# Side-chain changes in a minibinder against an Ammoniphilus CheW-like domain

A protein surface that mixes aliphatic side chains, exposed backbone and charges of both signs poses a chemical problem: a binder must cover the nonpolar groups while compensating any polar group that it strips of water. The site considered here, on a CheW-like domain-containing protein from Ammoniphilus, was such a surface, assembled from strands, loops and a stretch of helix.

The target sequence, possibly one domain of the full protein, was: MEQTQSVELDQELLKIVTFQVNDEEYGTNISLVNSIEKIMEITRVPNVSEYIVGVMNLRGNVIPIVDLRKRFGLPAKEFDDETRIIVLQLKEIEVGIVVDSCSSVVDINKGDIEPPPTVSGDVDTSFILGAVKIDRRLIILLDMEETIKNV

The starting design, a helical minibinder of 85 residues, was: SGEEAALRAEARRVVAELRNLLEQLRRIMSKASKDFLKELKGVLVQARFALFRFDSSMKKEDARQTREAQAEARRLIEEWVEANQ

Computed backbone of the complex, before any changes:
């Protein structure tokens, strides 16, 4: 049998970081994630998109911070001790996204990805790759490049 | 095609320029005023997102927006250098 390798290729695995926004669980490919940070000082800067909270100095790197609730048209939430910044590498730039909390790192099978459900707010379906059920949780998979594209 | 090759070459050039501008920001961060730094940081945020859009789309308009933001950042830095001679 040719053939263990061809079975493995048919079961393509994806490792994702999951996080909460407005009581829904989202995920993104861990390969995009540089780090997950607690909230630290964010300095406002002028003449930027309304979705940008400001900039954060992370170990000498000045990183723009996007409010994912604002990007999705969701009600504002004050930052708390569960709030996290997920620092992403999107092509040649680093961007931090603010999320309500980070949940887990899980493996999923790409074959298990289903069409996206209805989500709350102004989440454009172009931001959503699909959804997957894991351990009775529904995780909405985001296209982070598309989500950030018009910030 | 020739147009695709030109846009890819421009993408490489604007990536290199962004890196240069960010390095210049690092060098002046301890010397320049907070207000100047906020303005420069804002323009460099604009440049980063314009570059990301250009790198994603390969459209001439996104390349133009990238060049414009980078030119503004460079203008701010050059004015600062002149004022601090």
């Amino acid at each position: 049998m040719e053939q263990t390798q061809s079975v493995e290729l048919d079961q393509e695995l994806l490792k994702i970081v999951t996080f909460q926004v407005n009581d829904e669980e989202y995920g993104t490919n861990i390969s995009l994630v540089n780090s997950i940070e607690k909230i630290m000082e964010i300095t406002r800067v002028p003449n930027v998109s309304e979705y940008i909270v400001g900039v954060m100095n992370l170990r000498g790197n000045v990183i723009p911070i996007v409010d994912l609730r604002k990007r999705f048209g969701l009600p504002a939430k004050e930052f708390d001790d569960e709030t996290r910044i997920i620092v992403l590498q999107l092509k040649e730039i680093e961007v931090g996204i603010v999320v309500d909390s980070c949940s887990s790192v899980v493996d999923i099978n790409k074959g298990d990805i289903e069409p996206p459900p209805t989500v709350s707010g102004d989440v454009d379906t172009s931001f959503i790759l699909g959804a997957v059920k894991i351990d009775r949780r529904l995780i909405i998979l985001l296209d982070m490049e598309e989500t950030i594209k018009n910030v | 095609s020739g147009e695709e090759a030109a846009l890819r070459a421009e993408a490489r050039r604007v990536v290199a320029e962004l890196r240069n501008l960010l390095e210049q920001l690092r060098r002046i961060m301890s010397k320049a005023s907070k207000d100047f730094l906020k303005e420069l940081k804002g323009v460099l945020v604009q440049a980063r997102f314009a570059l990301f859009r250009f790198d994603s789309s390969m459209k001439k308009e996104d390349a133009r927006q990238t060049r414009e933001a980078q030119a503004e950042a460079r203008r701010l830095i050059e004015e600062w250098v002149e004022a601090n001679q």

All structures and binding effects described here were computed, and none was measured. In each round, a script applied one or more changes to the incumbent, the best design up to that point.

## 1. Lys41Met

Binder Lys41, in helix 2, rested against target Val62. Its replacement by methionine was predicted to be highly advantageous and was carried forward. Met41 kept that contact and also reached target Val45 and Val55, suggesting that this cluster of valines suited a flexible nonpolar chain better than a charged one.

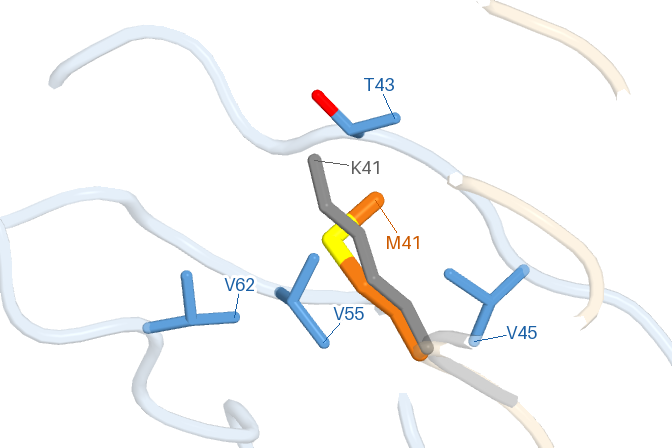
Lys41Met, with the old side chain in gray, the new one in orange, and target Thr43, Val45, Val55 and Val62 in blue. In every panel, a dashed line is a polar contact in that particular model; the text goes by what most predictions agree on, which may be fewer bonds.

## 2. Arg19Ile + Arg26Met + Gly42His

In binder helix 1, Arg19 formed a salt bridge with target Glu92 and Arg26 grazed target Gly60; Gly42, in helix 2, lay at the edge of target Val45, Pro46 and Val48. The calculation strongly disfavored the combination, and the incumbent stood. No reliable binding arrangement emerged. Loss of either arginine, or crowding by histidine, could have been responsible.

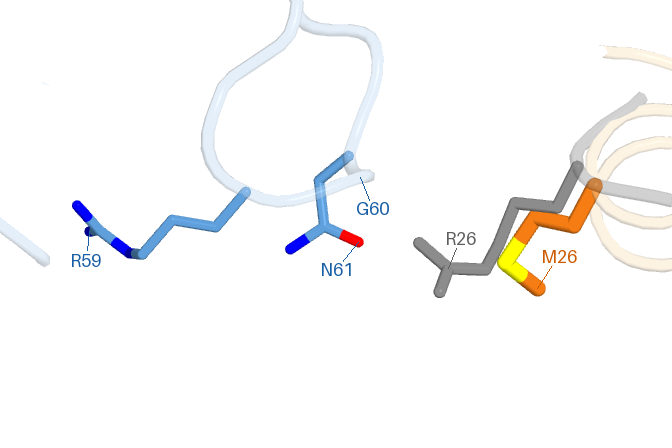
Arg26Met, overlaid on the incumbent's pose, near target Arg59, Gly60 and Asn61.

## 3. Leu18Ala + Val45Phe + Phe52Tyr

Binder Leu18, in helix 1, lightly touched target Ile93. In helix 2, binder Val45 met target Val48, Ile52 and Pro64, while binder Phe52 sat among target Leu90, Lys91, Ile93, Glu145, Ile148 and Lys149. The set was predicted to be severely damaging and was discarded. The variant could not be placed with confidence; extra bulk at position 45 and a buried hydroxyl at 52 were both plausible liabilities.

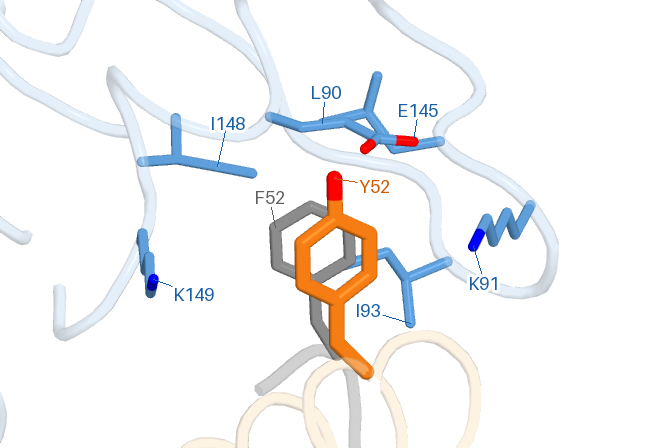
Phe52Tyr among target Leu90, Lys91, Ile93, Glu145, Ile148 and Lys149.

## 4. Phe52Gln

Binder Phe52, spanning the target's Leu90 loop and Ile148 helix, was next changed alone. Glutamine was heavily disfavored and was not kept. The modelled complex became uncertain, probably because a smaller polar amide could not replace the ring's broad nonpolar surface.

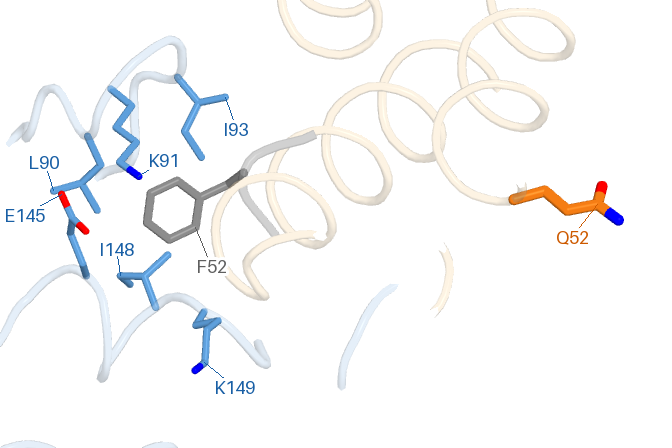
Phe52Gln, superimposed on the incumbent's pose, with target Leu90, Lys91, Ile93, Glu145, Ile148 and Lys149.

## 5. Arg26Leu

Leucine replaced binder Arg26, which made only glancing contact with target Gly60. The change was predicted to be very damaging and was rejected. No dependable pose remained, an effect that so slight a contact did not explain. In the starting design, however, this arginine had hydrogen-bonded to the Gly60 backbone, hinting at a polar role that leucine could not fill.

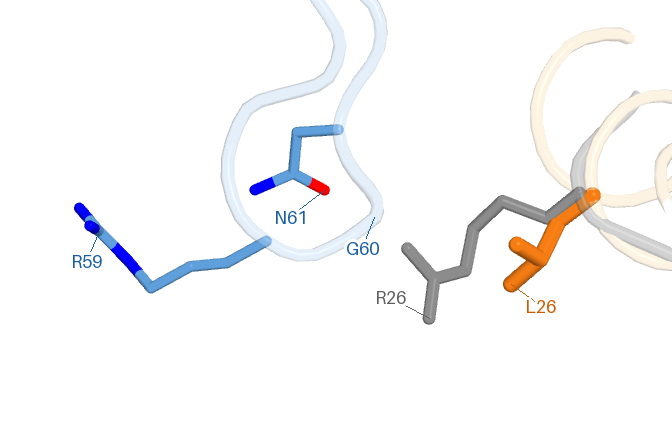
Arg26Leu, laid onto the incumbent's pose, beside target Arg59, Gly60 and Asn61.

## 6. Lys38Met

Binder Lys38, in helix 2, lay against target Thr43. The calculation strongly disfavored methionine here, so lysine stayed. Met38 only skimmed target Thr43, Arg44, Val45 and Pro46. Looser packing on Thr43 may have contributed, although it hardly accounted for the size of the effect.

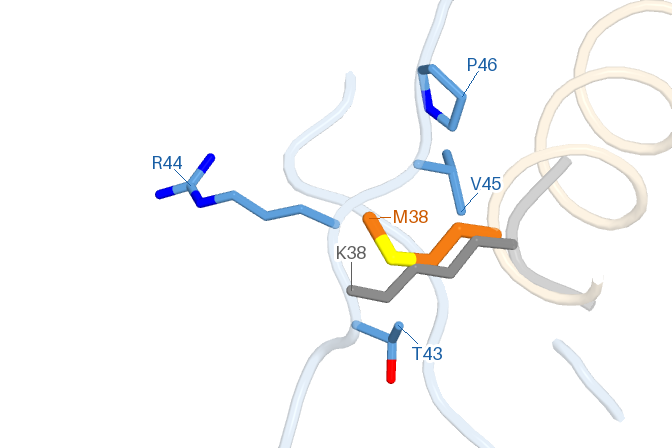
Lys38Met alongside target Thr43, Arg44, Val45 and Pro46.

## 7. Asp55Leu

Binder Asp55, in helix 2, contacted target Lys91. Leucine was predicted to be markedly advantageous and joined Met41 in the incumbent. It packed against both target Lys91 and Glu92, although binder Arg53 lost its packing on target Lys149. The gain plausibly came from removing a negative charge near Glu92 and covering the aliphatic stems of the two loop residues.

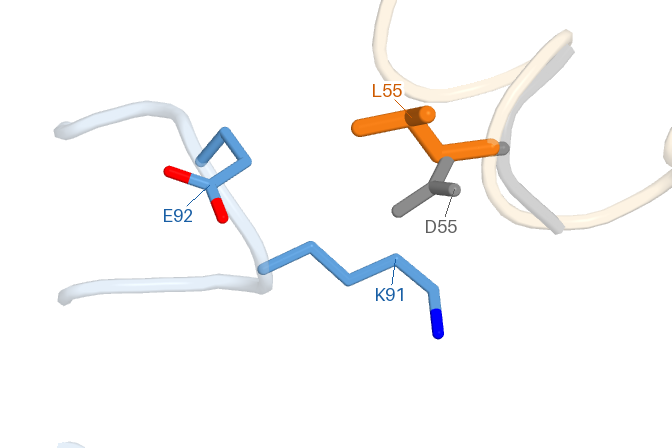
Asp55Leu with target Lys91 and Glu92.

## 8. Leu22Gln

Binder Leu22, in helix 1, had no persistent target contact. Glutamine was predicted to be tolerated but was not adopted. It likewise stayed clear of the target. Elsewhere, binder Arg48 gained packing on target Ile93 and binder Met29 lost it on target Val62, shifts that may have offset each other.

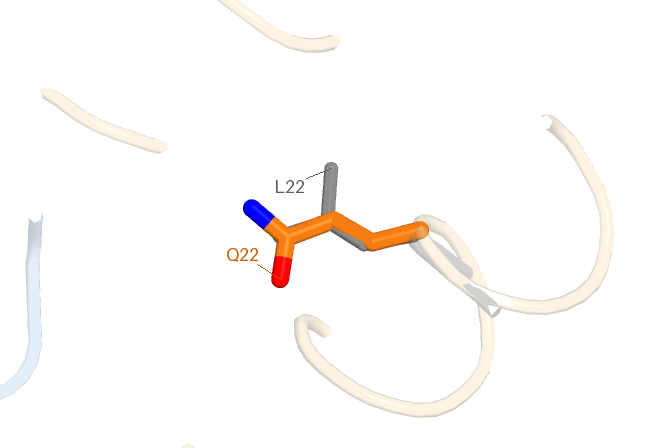
Leu22Gln, with no target residue near enough to be drawn.

## 9. Lys60Arg

Binder Lys60, in helix 3, also lacked a steady partner on the target. The calculation was indifferent to arginine, and the incumbent was retained. Arg60 found no lasting contact either, as expected of a charge-preserving exchange outside the interface.

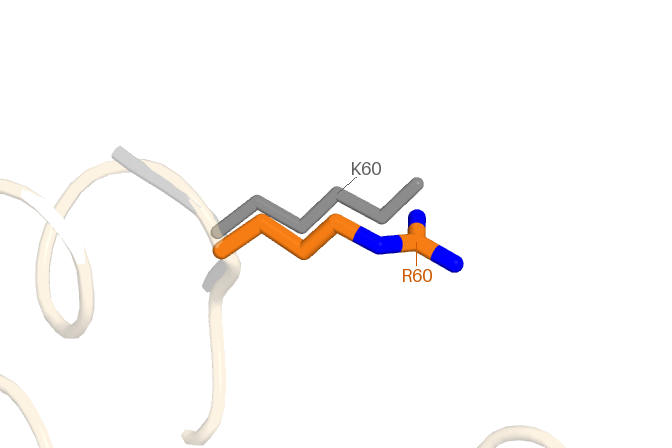
Lys60Arg, with no target residue within drawing range.

## 10. Lys38Glu + Phe49Ile + Arg53Gln

Along binder helix 2, Lys38 touched target Thr43, Phe49 nestled among target Ile52, Pro64, Ile93, Val95, Ile148 and Val151, and Arg53 brushed target Asn150 and Val151. Together the changes were strongly disfavored and were dropped. All three new residues made only marginal contacts, Ile49 just reaching target Ile148 and Val151. An underfilled hydrophobic pocket was a likely cause, but could not be separated from the altered charges.

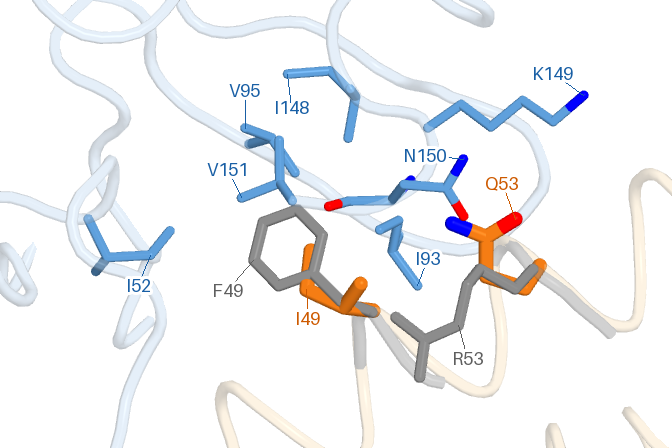
Phe49Ile + Arg53Gln with target Ile52, Ile93, Val95 and Ile148 through Val151.

## 11. Glu39Asp

Binder Glu39, in helix 2, made faint contact with target Pro46. Shortening it to aspartate was predicted to be neutral, leaving the incumbent in place. Asp39 preserved both the charge and the faint contact, which probably explained the result.

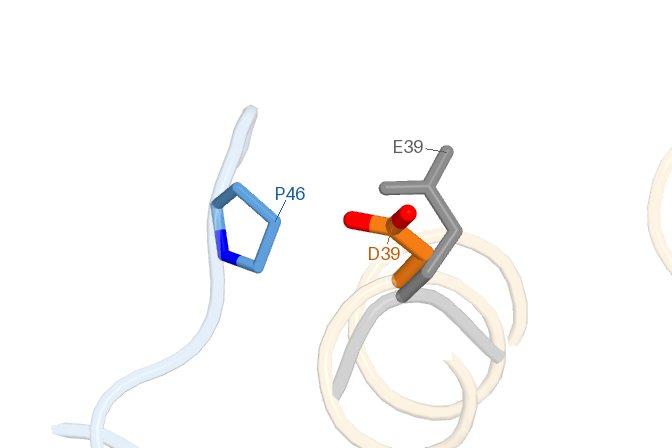
Glu39Asp next to target Pro46.

## 12. Met41Glu

In the incumbent, binder Met41 lay across target Val55 and Val62. Glutamate was predicted to be highly damaging, and methionine was kept. Glu41 retained only the Val62 contact, as lysine had. Both charges therefore fared worse than methionine, consistent with a cost for desolvating an ion against valines.

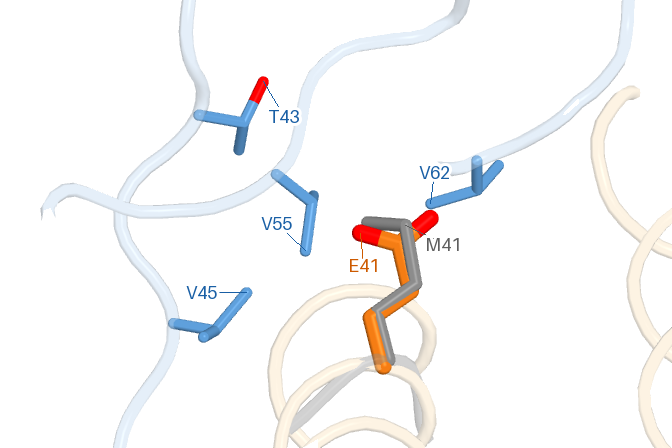
Met41Glu facing target Thr43, Val45, Val55 and Val62.

## 13. Lys38Ile

Binder Lys38, still resting on target Thr43, was changed to isoleucine. This was predicted to be tolerated and did not displace the incumbent. Ile38 packed against target Thr43, Val45 and Pro46. The positive charge thus appeared dispensable; lysine and isoleucine shared a firm Thr43 contact that methionine and glutamate had lacked.

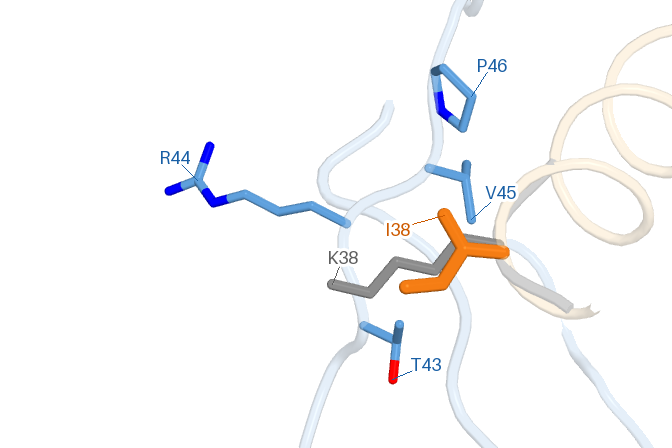
Lys38Ile beside target Thr43, Arg44, Val45 and Pro46.

## 14. Val15Ile + Leu25Pro + Leu55Ile

In binder helix 1, Val15 contacted target Glu92 and Leu25 contacted target Val62; binder Leu55 covered target Lys91 and Glu92. The calculation heavily disfavored this set, and it was discarded. Ile55 kept both partners, but Ile15 and Pro25 had no stable ones, and binder Met29 lost its packing on target Val62. Proline, which lacks a backbone amide hydrogen, may have distorted helix 1, though it was not tested alone.

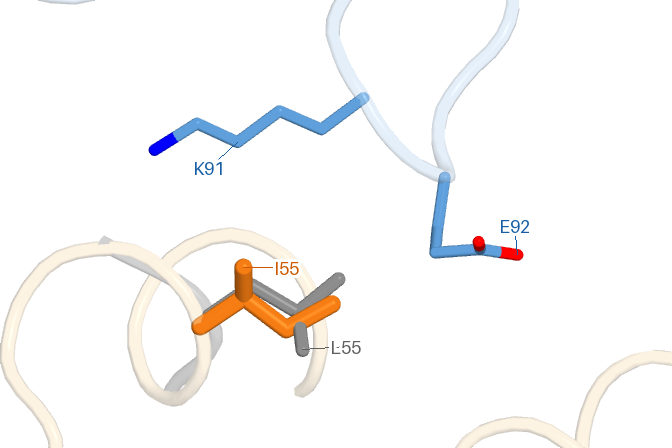
Leu55Ile with target Lys91 and Glu92.

## 15. Leu22Gln + Arg48Met + Ser56Val

Binder Leu22 had no steady contact. In helix 2, binder Arg48 hydrogen-bonded to the backbone of target Val62 and Glu94 and leaned on target Pro64, while binder Ser56 grazed target Lys91. The combination was predicted to be advantageous, and all three changes entered the incumbent.

Met48 packed on target Pro64 and Ile93, Val56 lightly touched target Lys91, Glu145 and Lys149, and Gln22 remained unengaged. Binder Met29 lost its contact with target Val62. Since Leu22Gln alone had been neutral, the benefit probably involved position 48, position 56 or both, with nonpolar packing perhaps outweighing the lost hydrogen bonds.

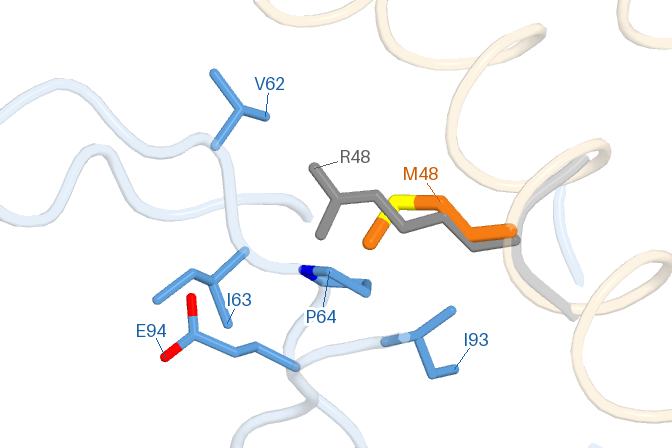
Arg48Met among target Val62, Ile63, Pro64, Ile93 and Glu94.

## 16. Arg26Gln + Val45Phe + Arg53Thr

Binder Arg26 now lay on target Gly60 and hydrogen-bonded to target Asn61. Binder Val45 fitted against target Val48 and Pro64, and binder Arg53 against target Lys149. The changes were predicted to be severely damaging and were rejected. No trustworthy pose was obtained. Loss of Arg26 and introduction of Phe45 had each occurred in earlier disfavored variants, so either might have contributed.

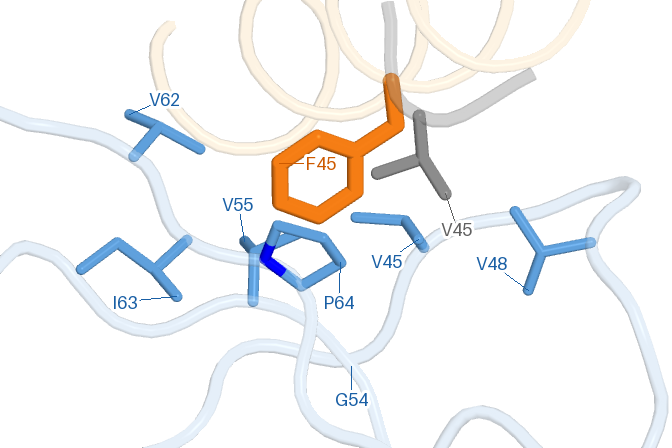
Binder Val45Phe, overlaid on the incumbent's pose, near target Val45, Val48, Val55, Val62 and Pro64.

## 17. Leu18Arg + Val45Ile + Gln46Val

Binder Leu18 skirted target Ile93, binder Val45 met target Val48 and Pro64, and its helix 2 neighbor Gln46 hydrogen-bonded to the backbone of target Asn47. The calculation strongly disfavored the variant, and the incumbent stood. Its placement was too uncertain to assign contacts. A charge at position 18, crowding at 45 and the lost hydrogen bond were all possible causes.

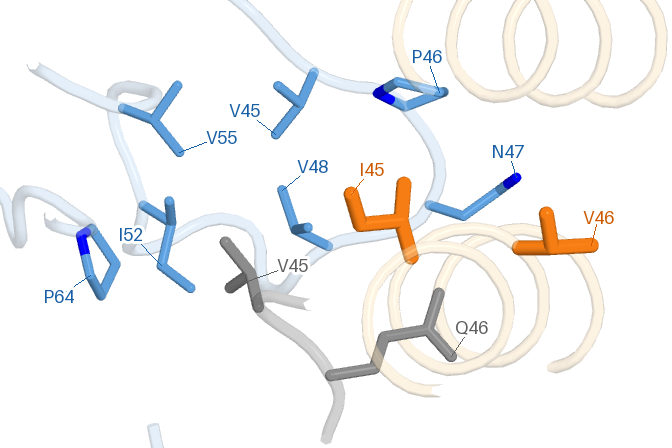
Binder Val45Ile + Gln46Val, superimposed on the incumbent's pose, near target Pro46, Asn47, Val48 and Pro64.

## 18. Val56Lys

Binder Val56 sat just within reach of target Lys91, Glu145 and Lys149. Lysine was predicted to be tolerated and was not carried forward. Lys56 packed on target Lys91 and Lys149 and formed salt bridges with target Glu145 and Glu146. Desolvation and the nearby positive charges may have cancelled the value of those bridges.

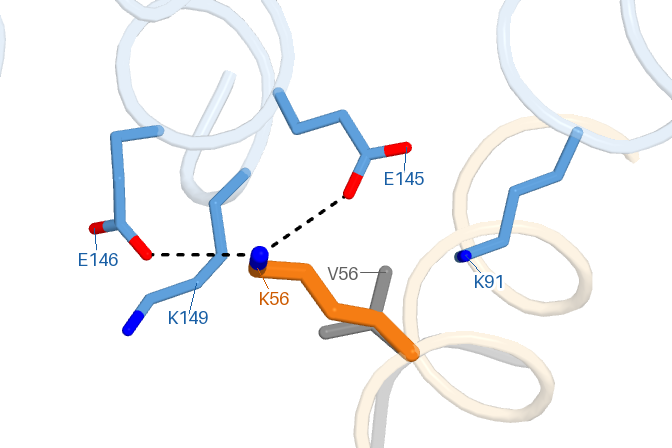
Val56Lys with target Lys91, Glu145, Glu146 and Lys149.

## 19. Leu25Gln + Leu55Lys + Val56Ile

Binder Leu25 rested on target Val62, binder Leu55 covered target Lys91 and Glu92, and binder Val56 brushed target Lys91, Glu145 and Lys149. The set was neither favored nor disfavored, so the incumbent remained. Gln25 kept only a trace of the Val62 contact, Lys55 retained its packing and added a salt bridge to target Glu92, and Ile56 settled against target Glu145 and Lys149. Gains and losses may have balanced.

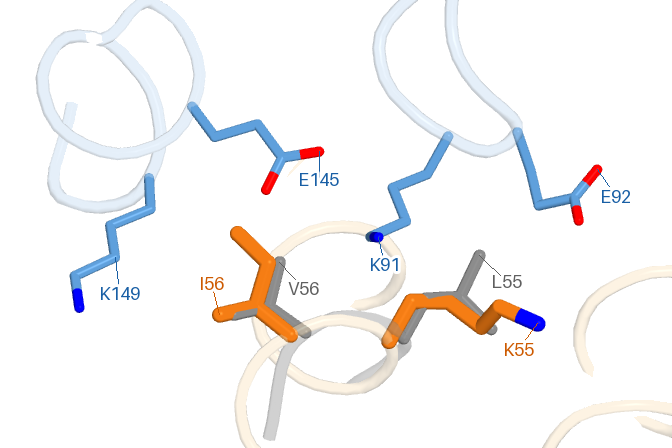
Leu55Lys + Val56Ile with target Lys91, Glu92, Glu145 and Lys149.

## What the predictions favored

The best design carried Leu22Gln + Lys41Met + Arg48Met + Asp55Leu + Ser56Val. It was strongly favored over the starting design, and its interface was predicted with confidence.

Its sequence was: SGEEAALRAEARRVVAELRNLQEQLRRIMSKASKDFLKELMGVLVQAMFALFRFLVSMKKEDARQTREAQAEARRLIEEWVEANQ

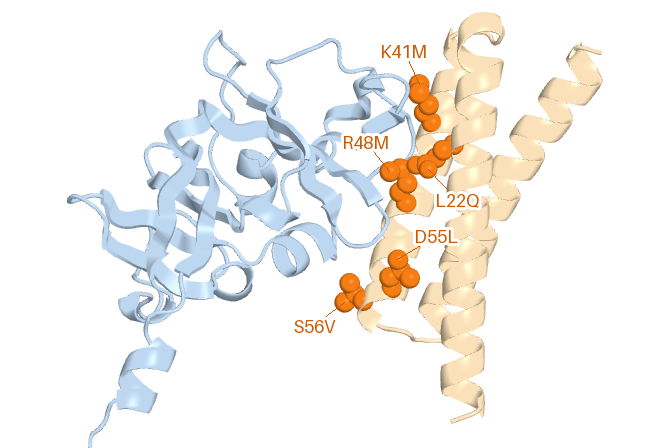
The final complex, with the target in pale blue, the binder in pale orange and the side chains that differ from the start as orange spheres.

The predictions favored a largely nonpolar face on binder helix 2. Met41 covered the target's valine cluster, binder Val45 and Met48 met target Pro64, and the rings of Phe49 and Phe52 occupied the region around target Ile148. Single changes supported methionine at binder position 41, phenylalanine at 52 and leucine over aspartate at 55, where lysine was also tolerated in combination. Support for a small residue at 45, glutamine at 46, methionine at 48 and a ring at 49 came only from combined changes.

Around that face, the favored designs kept binder Arg26 near target Gly60 and Asn61, binder Arg19 paired with target Glu92, and a side chain at 38 that packed on target Thr43. Added salt bridges from positions 55 and 56 brought no net predicted gain. The calculations argued against a charge at binder position 41, aspartate at 55, glutamine at 52, leucine at 26 and methionine at 38 and, less directly, against extra bulk at 45 or proline within helix 1.